Editing an antibody against a Lactobacillus VRR-NUC protein

Target, a VRR-NUC domain-containing protein or one domain of it: MQKKIQLALSKHQCTVFRANVGKIRLPDGRFFSTGLPKGFSDLFGFRWTDGKVFFIEVKRADGKARAEQTTFHKMLQSHNIIHGIARTVNDALMIIDGGLVGYGY

Starting antibody Fv: VH: QVQLQESGPGLVKPSETLSLTCTVSGYSITNEDKWNWIRQPFGKGLEWMGYIFYNGITNFNPSLKNRVTISRDTSKNQFSLKLSSVTAADTAVYYCARLNYKLYFDYWGQGTTVTVSS VL: DIQMTQSPSSLSASVGDRVTITCRASQDVFDVLNWYQQKPGKAPKLLIYYASDLYSGVPSRFSGSGSGTDYTFTISSLQPEDIATYFCQQSLSYPLTFGGGTKLEIK

The predicted pose of the binder on its target:
């Protein structure tokens, strides 16, 4: 679902990135940290029409937010940032085009 | 209830500029929606021409080759279409319509016929 | 640009018949596809959005299905008041595009 949402958004007058949260093992055995906090949304970007940023947490139909994701959501909520939980492409499009804050939490 | 109504001349001469206004009642055009112009040549399908967004940003159909301008007068709750250098191919029924954030056209004007003729 | 190819362009059917209209997109529209009814001399009226969702107040005999590039609109039991032209329309990418329409007549 995440790849499908990312592809649809890439066609919909916005720029979207997939966040890589965690550590990557290097060939020499060291770890590279991405620098993003636990709970960071799966997808983020900005709307071309007004430059507003958005954050999209992708969940399966029965998926629930983890504690780290809830902490991240509360931070976004406190700053009135477009964000929400998307289970379908339609969810993601509604969050972005509607400027929804905290959708699905 | 939201209502849209087109107004403007029904006859335009070739090479001149077509100018239409959509008056919106029951809803502010400065809310987060897209205000569109859509045309339908006689016996043909619908063609999206462009929109103006609540913040004044516009987006136009590239097929109209920069002949389109959409503007607004927020004090009158109106948005307007200008189509330059018209030909007979621009003869159509012109609609104004709202695209809401769920990405469908829920409110339409009744349409106004514009004929391009000498 | 996403081209919407609609078929058939015209259709005659009897009251009570099942009517099916198809819409093919030139690329995936991710179910961001709407169906409208347009009666003679009137503006289009929304029936179906997001490929399969019935708009408020629309009779349940109207339905939509499909995914990817292939979408179908169905009237389960044709009624006399369903004489109209029907259009599909995608809202995924700009320019927004419409199918060529299907003119539906009653025999």
């Amino acid at each position: 679902m995440q790849k499908k949402i990312q592809l649809a958004l890439s066609k919909h007058q916005c720029t979207v990135f997939r966040a890589n949260v965690g550590k990557i093992r290097l060939p020499d055995g060291r770890f590279f940290s991405t620098g993003l906090p636990k709970g960071f949304s799966d997808l983020f970007g900005f709307r071309w029409t007004d430059g507003k940023v958005f954050f999209i947490e992708v969940k399966r139909a029965d998926g629930k937010a983890r504690a780290e994701q809830t902490t991240f959501h509360k931070m976004l909520q406190s700053h009135n940032i477009i964000h929400g939980i998307a289970r379908t492409v339609n969810d993601a499009l509604m969050i972005i085009d509607g400027g929804l804050v905290g959708y699905g939490y | 209830q939201v209502q849209l109504q087109e107004s403007g001349p029904g006859l335009v001469k070739p090479s001149e500029t077509l100018s239409l206004t959509c008056t919106v009642s029951g809803y502010s055009i400065t809310n987060e929606d897209k205000w569109n112009w859509i045309r339908q040549p006689f016996g043909k399908g619908l063609e999206w021409m462009g929109y103006i967004f609540y913040n004044g940003i516009t987006n136009f159909n590239p097929s109209l080759k920069n002949r389109v301008t959409i503007s607004r007068d927020t004090s009158k709750n109106q948005f307007s279409l200008k189509l330059s250098s018209v030909t007979a191919a621009d003869t159509a029924v012109y609609y104004c319509a709202r695209l809401n954030y769920k990405l469908y056209f829920d409110y339409w004007g009744q349409g106004t016929t514009v004929t391009v003729s000498s | 640009d996403i081209q919407m190819t609609q078929s058939p362009s015209s259709l005659s059917a009897s009251v009570g018949d099942r009517v099916t209209i198809t819409c093919r997109a030139s690329q995936d529209v991710f179910d961001v596809l709407n169906w409208y009814q347009q009666k003679p001399g009137k503006a289009p009226k929304l029936l179906i959005y997001y490929a399969s969702d019935l708009y408020s107040g629309v009779p349940s005999r109207f339905s939509g299905s499909g995914s990817g590039t292939d979408y179908t609109f169905t009237i389960s039991s044709l009624q006399p008041e369903d004489i109209a032209t029907y259009f599909c329309q995608q809202s995924l990418s700009y320019p927004l595009t419409f199918g060529g329409g299907t003119k539906l007549e009653i025999k």

The site combines helical residues, including Lys4, Leu7, Ala8, Lys11, Leu93, Met94 and Asp97, with His12, Gln13 and the stretch from Arg47 to Lys52. Antibody residues carry H: (heavy) or L: (light), numbered sequentially along each chain; unprefixed residues are the target's. All structures and outcomes are computed, with no experimental confirmation. Each variant is compared with the template, the best design so far.

What is the expected effect of H:Asn100 to Asp, H:Tyr101 to His and H:Lys102 to Pro?

Result: Binding is expected to diminish greatly, and no reliable pose emerges. In the template, H:Tyr101 rests against Met94, Asp97 and Gly98, and H:Lys102 against Met94. Proline might distort this loop, but the edits cannot be separated.

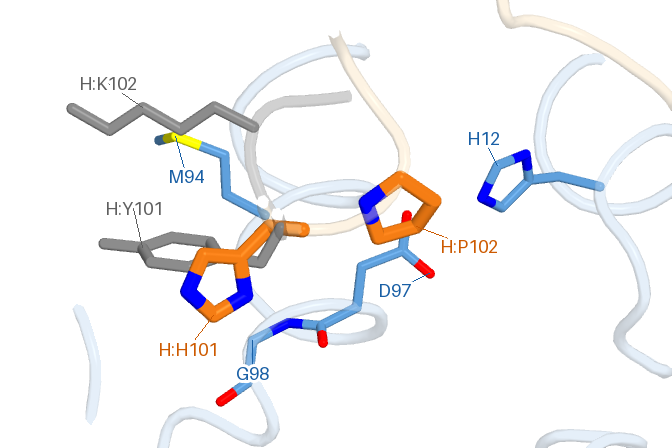
H:Tyr101 to His and H:Lys102 to Pro overlaid on the template's pose near Met94, Asp97 and Gly98, with old side chains gray, new ones orange and target residues blue. Here and below, any dashes link polar atoms that lie close in one sampled model; some don't hold up in repeat predictions, and the text doesn't count them.

What happens with H:Tyr54 to Lys and L:Phe30 to Ile?

Result: Predicted binding stays put, so the template stands. H:Lys54 replaces a hydrogen bond to Asp50 with a salt bridge, but approaches the positive Arg47 and Lys52. L:Ile30 still meets Lys4, Leu7, Ala8 and Val89, but loses Lys11. Gains and losses may cancel.

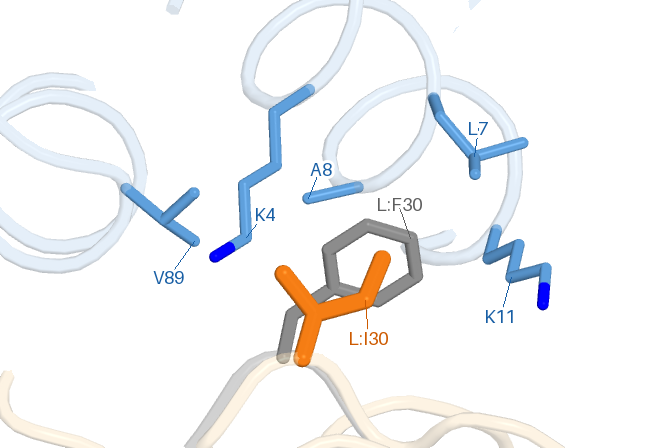
L:Phe30 to Ile beside Lys4, Leu7, Ala8, Lys11 and Val89.

Which binds more strongly, the template or H:Glu32 to Ser with H:Leu103 to Asn?

Result: They look equivalent in the prediction, and the template stays. H:Ser32 gives up a salt bridge to Arg47 but removes a negative charge near Asp50. H:Asn103 trades packing against His12 and Leu93 for a hydrogen bond to Asp97.

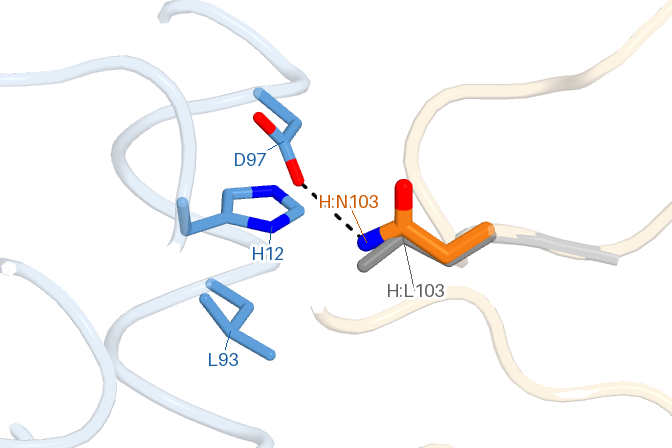
H:Leu103 to Asn beside His12, Leu93 and Asp97.

True or false: L:Phe30 to Leu with L:Ser93 to Tyr would outperform the template.

Result: False; it is predicted to underperform badly, with no dependable placement. L:Ser93 normally hydrogen-bonds to the Lys11 backbone, where a bulky ring may not fit. L:Phe30 already gave way to isoleucine in a tie, which casts more suspicion on the tyrosine.

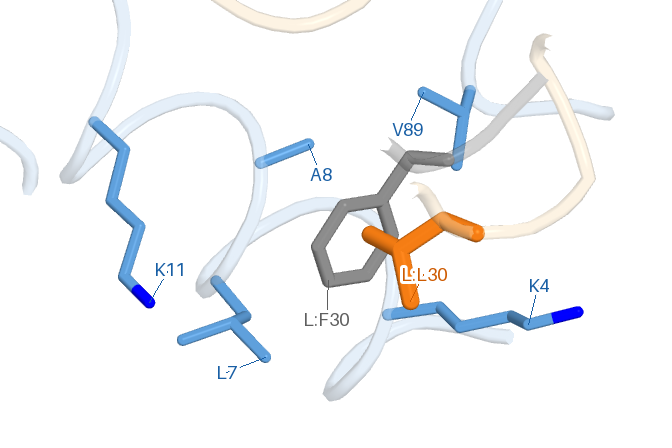
L:Phe30 to Leu beside Leu7, Ala8, Lys11 and Val89.

Do H:Ile57 to Arg and H:Leu103 to Ile sacrifice binding strength?

Result: Yes, predicted strength falls sharply and the pose is uncertain. The original side chains lie against Thr49 and against His12 and Leu93, respectively. These contacts do not explain so large a drop.

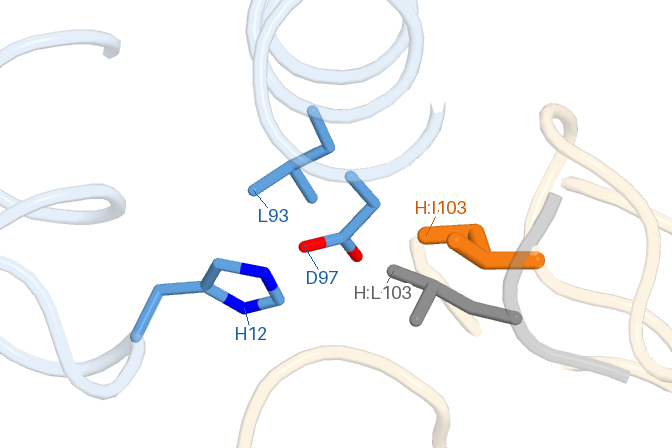
H:Leu103 to Ile beside His12, Leu93 and Asp97.

Describe binding after H:Lys34 to Glu, H:Tyr51 to Leu and L:Gln27 to Glu.

Result: The variant is modelled as far weaker, without a settled pose. H:Glu34 would put negative charge near Asp97, and H:Leu51 cannot keep the tyrosine's hydrogen bond to Gln13. The L:Gln27 bond to Lys11 may also change.

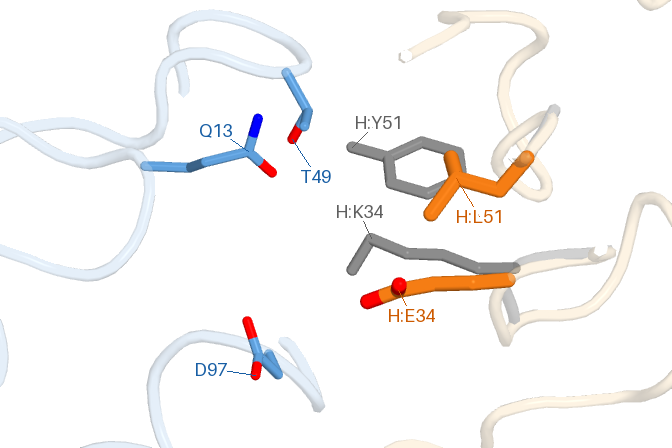
H:Lys34 to Glu and H:Tyr51 to Leu overlaid on the template's pose near Gln13, Thr49 and Asp97.

What should we expect from H:Asn59 to Leu and H:Tyr101 to Phe?

Result: Essentially no effect on binding is expected, and neither edit is kept. H:Leu59 only grazes Gln13, as asparagine did. H:Phe101 preserves the packing against Met94, Asp97 and Gly98, suggesting the hydroxyl is dispensable.

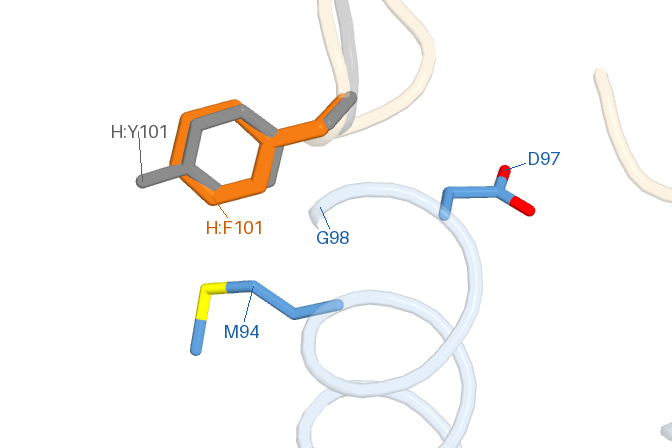
H:Tyr101 to Phe beside Met94, Asp97 and Gly98.

What happens with H:Tyr54 to Arg and H:Tyr101 to Phe?

Result: Predicted binding increases, and both edits enter the template. H:Phe101 packs as tyrosine did. H:Arg54 loses the Asp50 hydrogen bond and sits near Arg47 and Lys52, which hardly explains a gain. Shifts elsewhere may help: H:Glu32 loses its unfavorable approach to Asp50 and meets Gly98, while H:Asn59 hydrogen-bonds to Gln13.

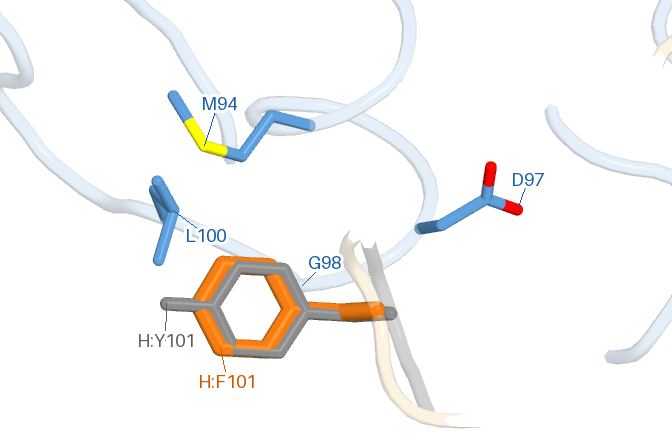
H:Tyr101 to Phe beside Met94, Asp97, Gly98 and Leu100.

Rank the template against a variant with H:Lys102 to Ser, L:Asp28 to Ser and L:Ser93 to Thr.

Result: The template is predicted to bind far more strongly; the variant has no convincing pose. L:Asp28 had no lasting contact, so likelier causes are shortening H:Lys102 beside Met94 or adding a methyl group near the Lys11 backbone.

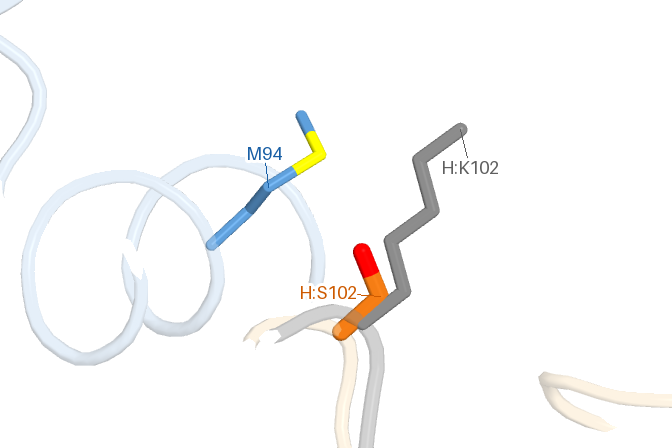
H:Lys102 to Ser overlaid on the template's pose near Met94.

True or false: H:Glu32 to Lys with H:Leu103 to Ile would outperform the template.

Result: False; they are predicted to roughly tie, so the template stays. H:Lys32 loses the Arg47 salt bridge but keeps Gly98 and reaches Leu100. H:Ile103 retains Leu93 while losing His12 and Asp97. The bridge again seems expendable, and isoleucine is tolerated here.

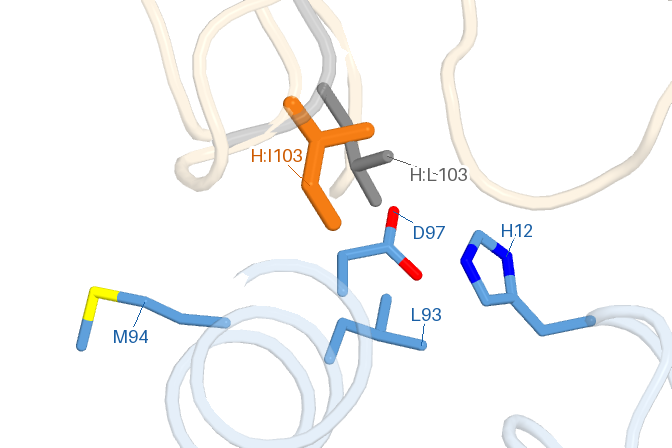
H:Leu103 to Ile beside His12, Leu93, Met94 and Asp97.

Do H:Lys102 to Ile and L:Tyr50 to Thr cost binding strength?

Result: Yes, predicted strength drops, and both are discarded. H:Ile102 still touches Met94 but lacks lysine's charge and flexibility. L:Thr50 still touches Asn90 but loses the hydrogen bond to its backbone. Either could contribute.

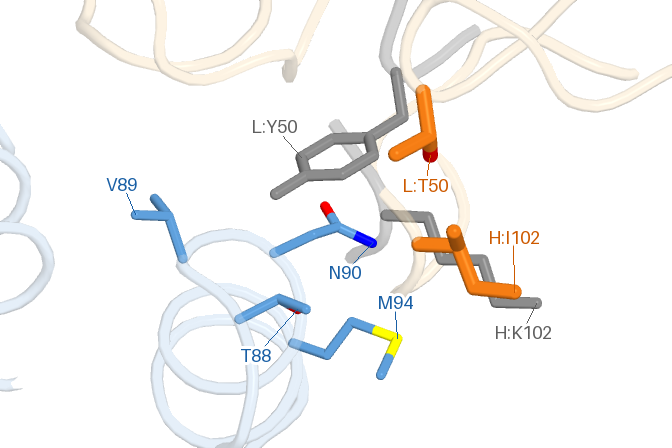
L:Tyr50 to Thr and H:Lys102 to Ile beside Asn90 and Met94.

Describe binding after H:Phe101 to Trp, L:Phe30 to Val and L:Tyr94 to Gly.

Result: Modelled binding is much weaker, with no trustworthy arrangement. Tryptophan may crowd Met94 and Gly98, valine offers less surface around Leu7 and Val89, and glycine removes the side chain resting on Gln13.

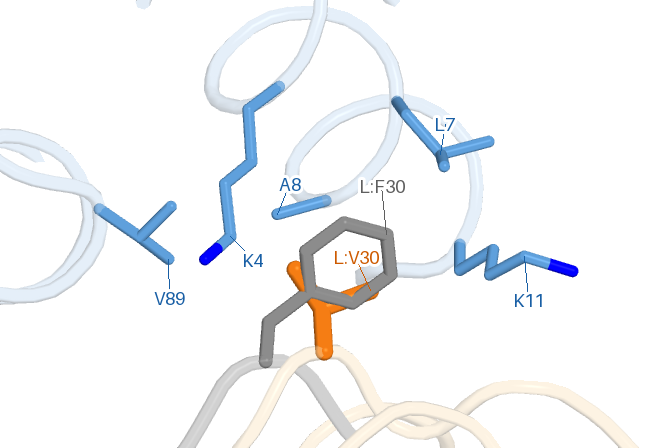
L:Phe30 to Val beside Leu7, Ala8, Lys11 and Val89.

What is the expected effect of L:Tyr50 to Trp and L:Ser93 to Met?

Result: Binding is expected to diminish greatly, leaving the pose unresolved. Both edits add bulk where the template hydrogen-bonds to the target's backbone, at Asn90 and Lys11, so crowding is plausible.

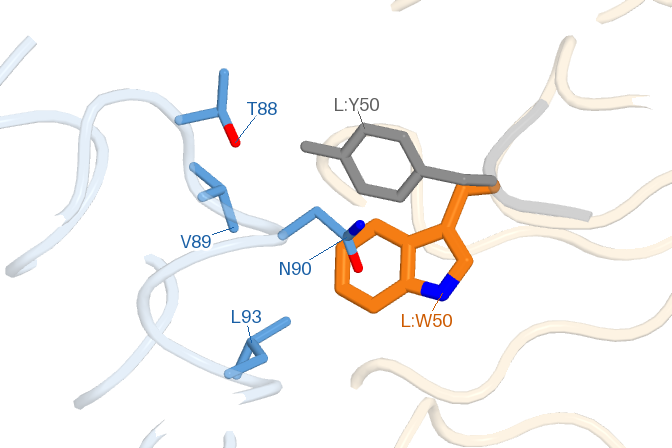
L:Tyr50 to Trp overlaid on the template's pose near Val89, Asn90 and Leu93.

What happens with H:Ile57 to Arg and L:Tyr94 to Ile?

Result: Predicted binding increases, and this variant becomes the template. H:Arg57 keeps Thr49 and adds a hydrogen bond to the Trp48 backbone. L:Ile94 still lies against Gln13 and now bonds to it through its own backbone, while H:Asn59 loses its Gln13 bond. Both edits from the earlier H:Arg57 and H:Ile103 variant have now been tolerated, so context seems to matter.

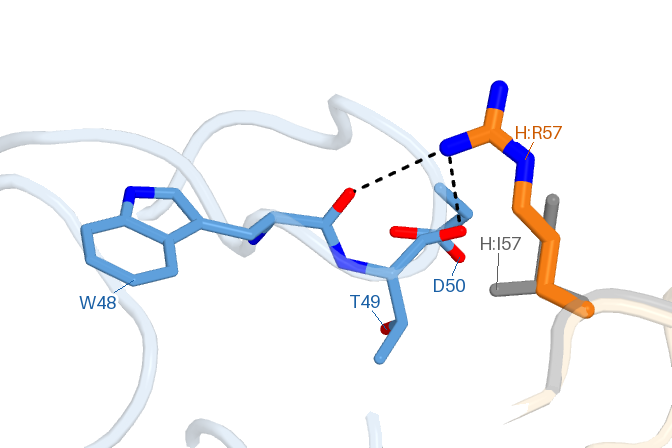
H:Ile57 to Arg beside Trp48, Thr49 and Asp50.

Which binds more strongly, the template or H:Asn59 to Asp with L:Tyr50 to Asn and L:Ser91 to Ala?

Result: The variant appears stronger in the prediction, and all three edits carry forward. H:Asp59 loses a faint Thr49 contact, L:Ala91 brushes His12 as serine did, and L:Asn50 touches Asn90 without the backbone hydrogen bond. These contacts leave the gain unexplained, but that bond seems optional.

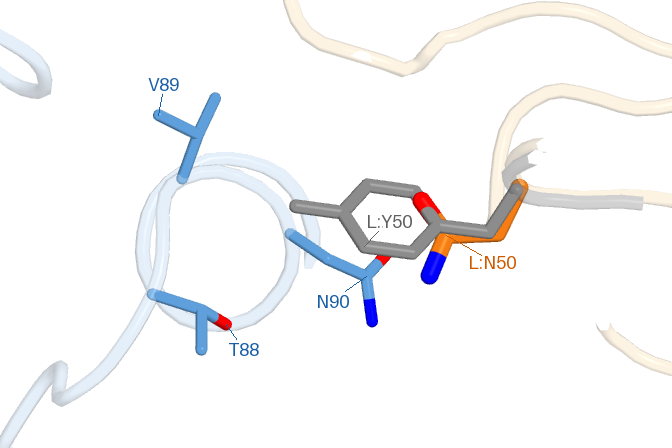
L:Tyr50 to Asn beside Thr88, Val89 and Asn90.

True or false: H:Arg57 to Gly, L:Leu92 to Phe and L:Ser93 to Ile together would outperform the template.

Result: False; predicted binding is far weaker, with no credible pose. Glycine removes the side chain reaching Trp48 and Thr49. The larger light-chain residues may crowd Ala8 and Lys11, disturbing the hydrogen bonds to Lys11 and His12.

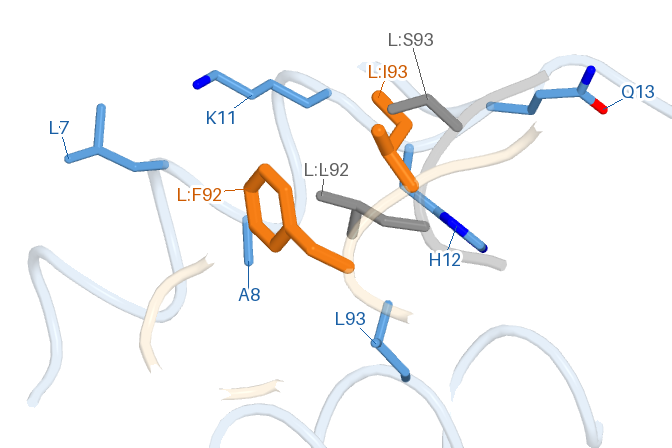
L:Leu92 to Phe and L:Ser93 to Ile beside Ala8, Lys11, His12 and Gln13.

The best design carries H:Arg54, H:Arg57, H:Asp59, H:Phe101, L:Asn50, L:Ala91 and L:Ile94. It is predicted to bind far better than the start, with a confidently modelled interface.

Final sequence: VH: QVQLQESGPGLVKPSETLSLTCTVSGYSITNEDKWNWIRQPFGKGLEWMGYIFRNGRTDFNPSLKNRVTISRDTSKNQFSLKLSSVTAADTAVYYCARLNFKLYFDYWGQGTTVTVSS VL: DIQMTQSPSSLSASVGDRVTITCRASQDVFDVLNWYQQKPGKAPKLLIYNASDLYSGVPSRFSGSGSGTDYTFTISSLQPEDIATYFCQQALSIPLTFGGGTKLEIK

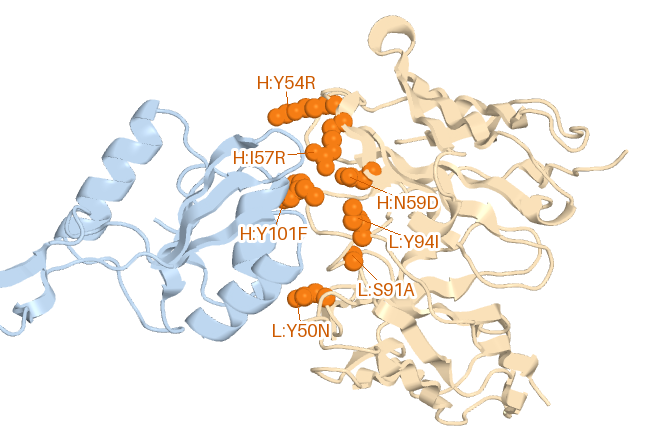
The final complex, with the target pale blue, the binder pale orange and side chains differing from the start as orange spheres.

What does this target want? The predictions favor hydrophobic cover for its helices: L:Phe30 around Leu7 and Val89, L:Leu92 against Ala8 and Lys11, and a phenyl ring at H:101 over Met94 and Gly98. They favor hydrogen bonds along Lys11 to Gln13, from L:Ser93 and the backbones of L:Leu92 and L:Ile94. H:Arg57 suits the Trp48 backbone, and H:Lys34 pairs with Asp97 in the final model. H:32 and H:103 appear more forgiving.

The predictions argue against enlarging L:Ser93 or replacing H:Lys102, since every such variant fares worse, and more tentatively against tryptophan at H:101 or L:50 and negative charge at H:34. No edit is tested alone, so each preference remains an inference.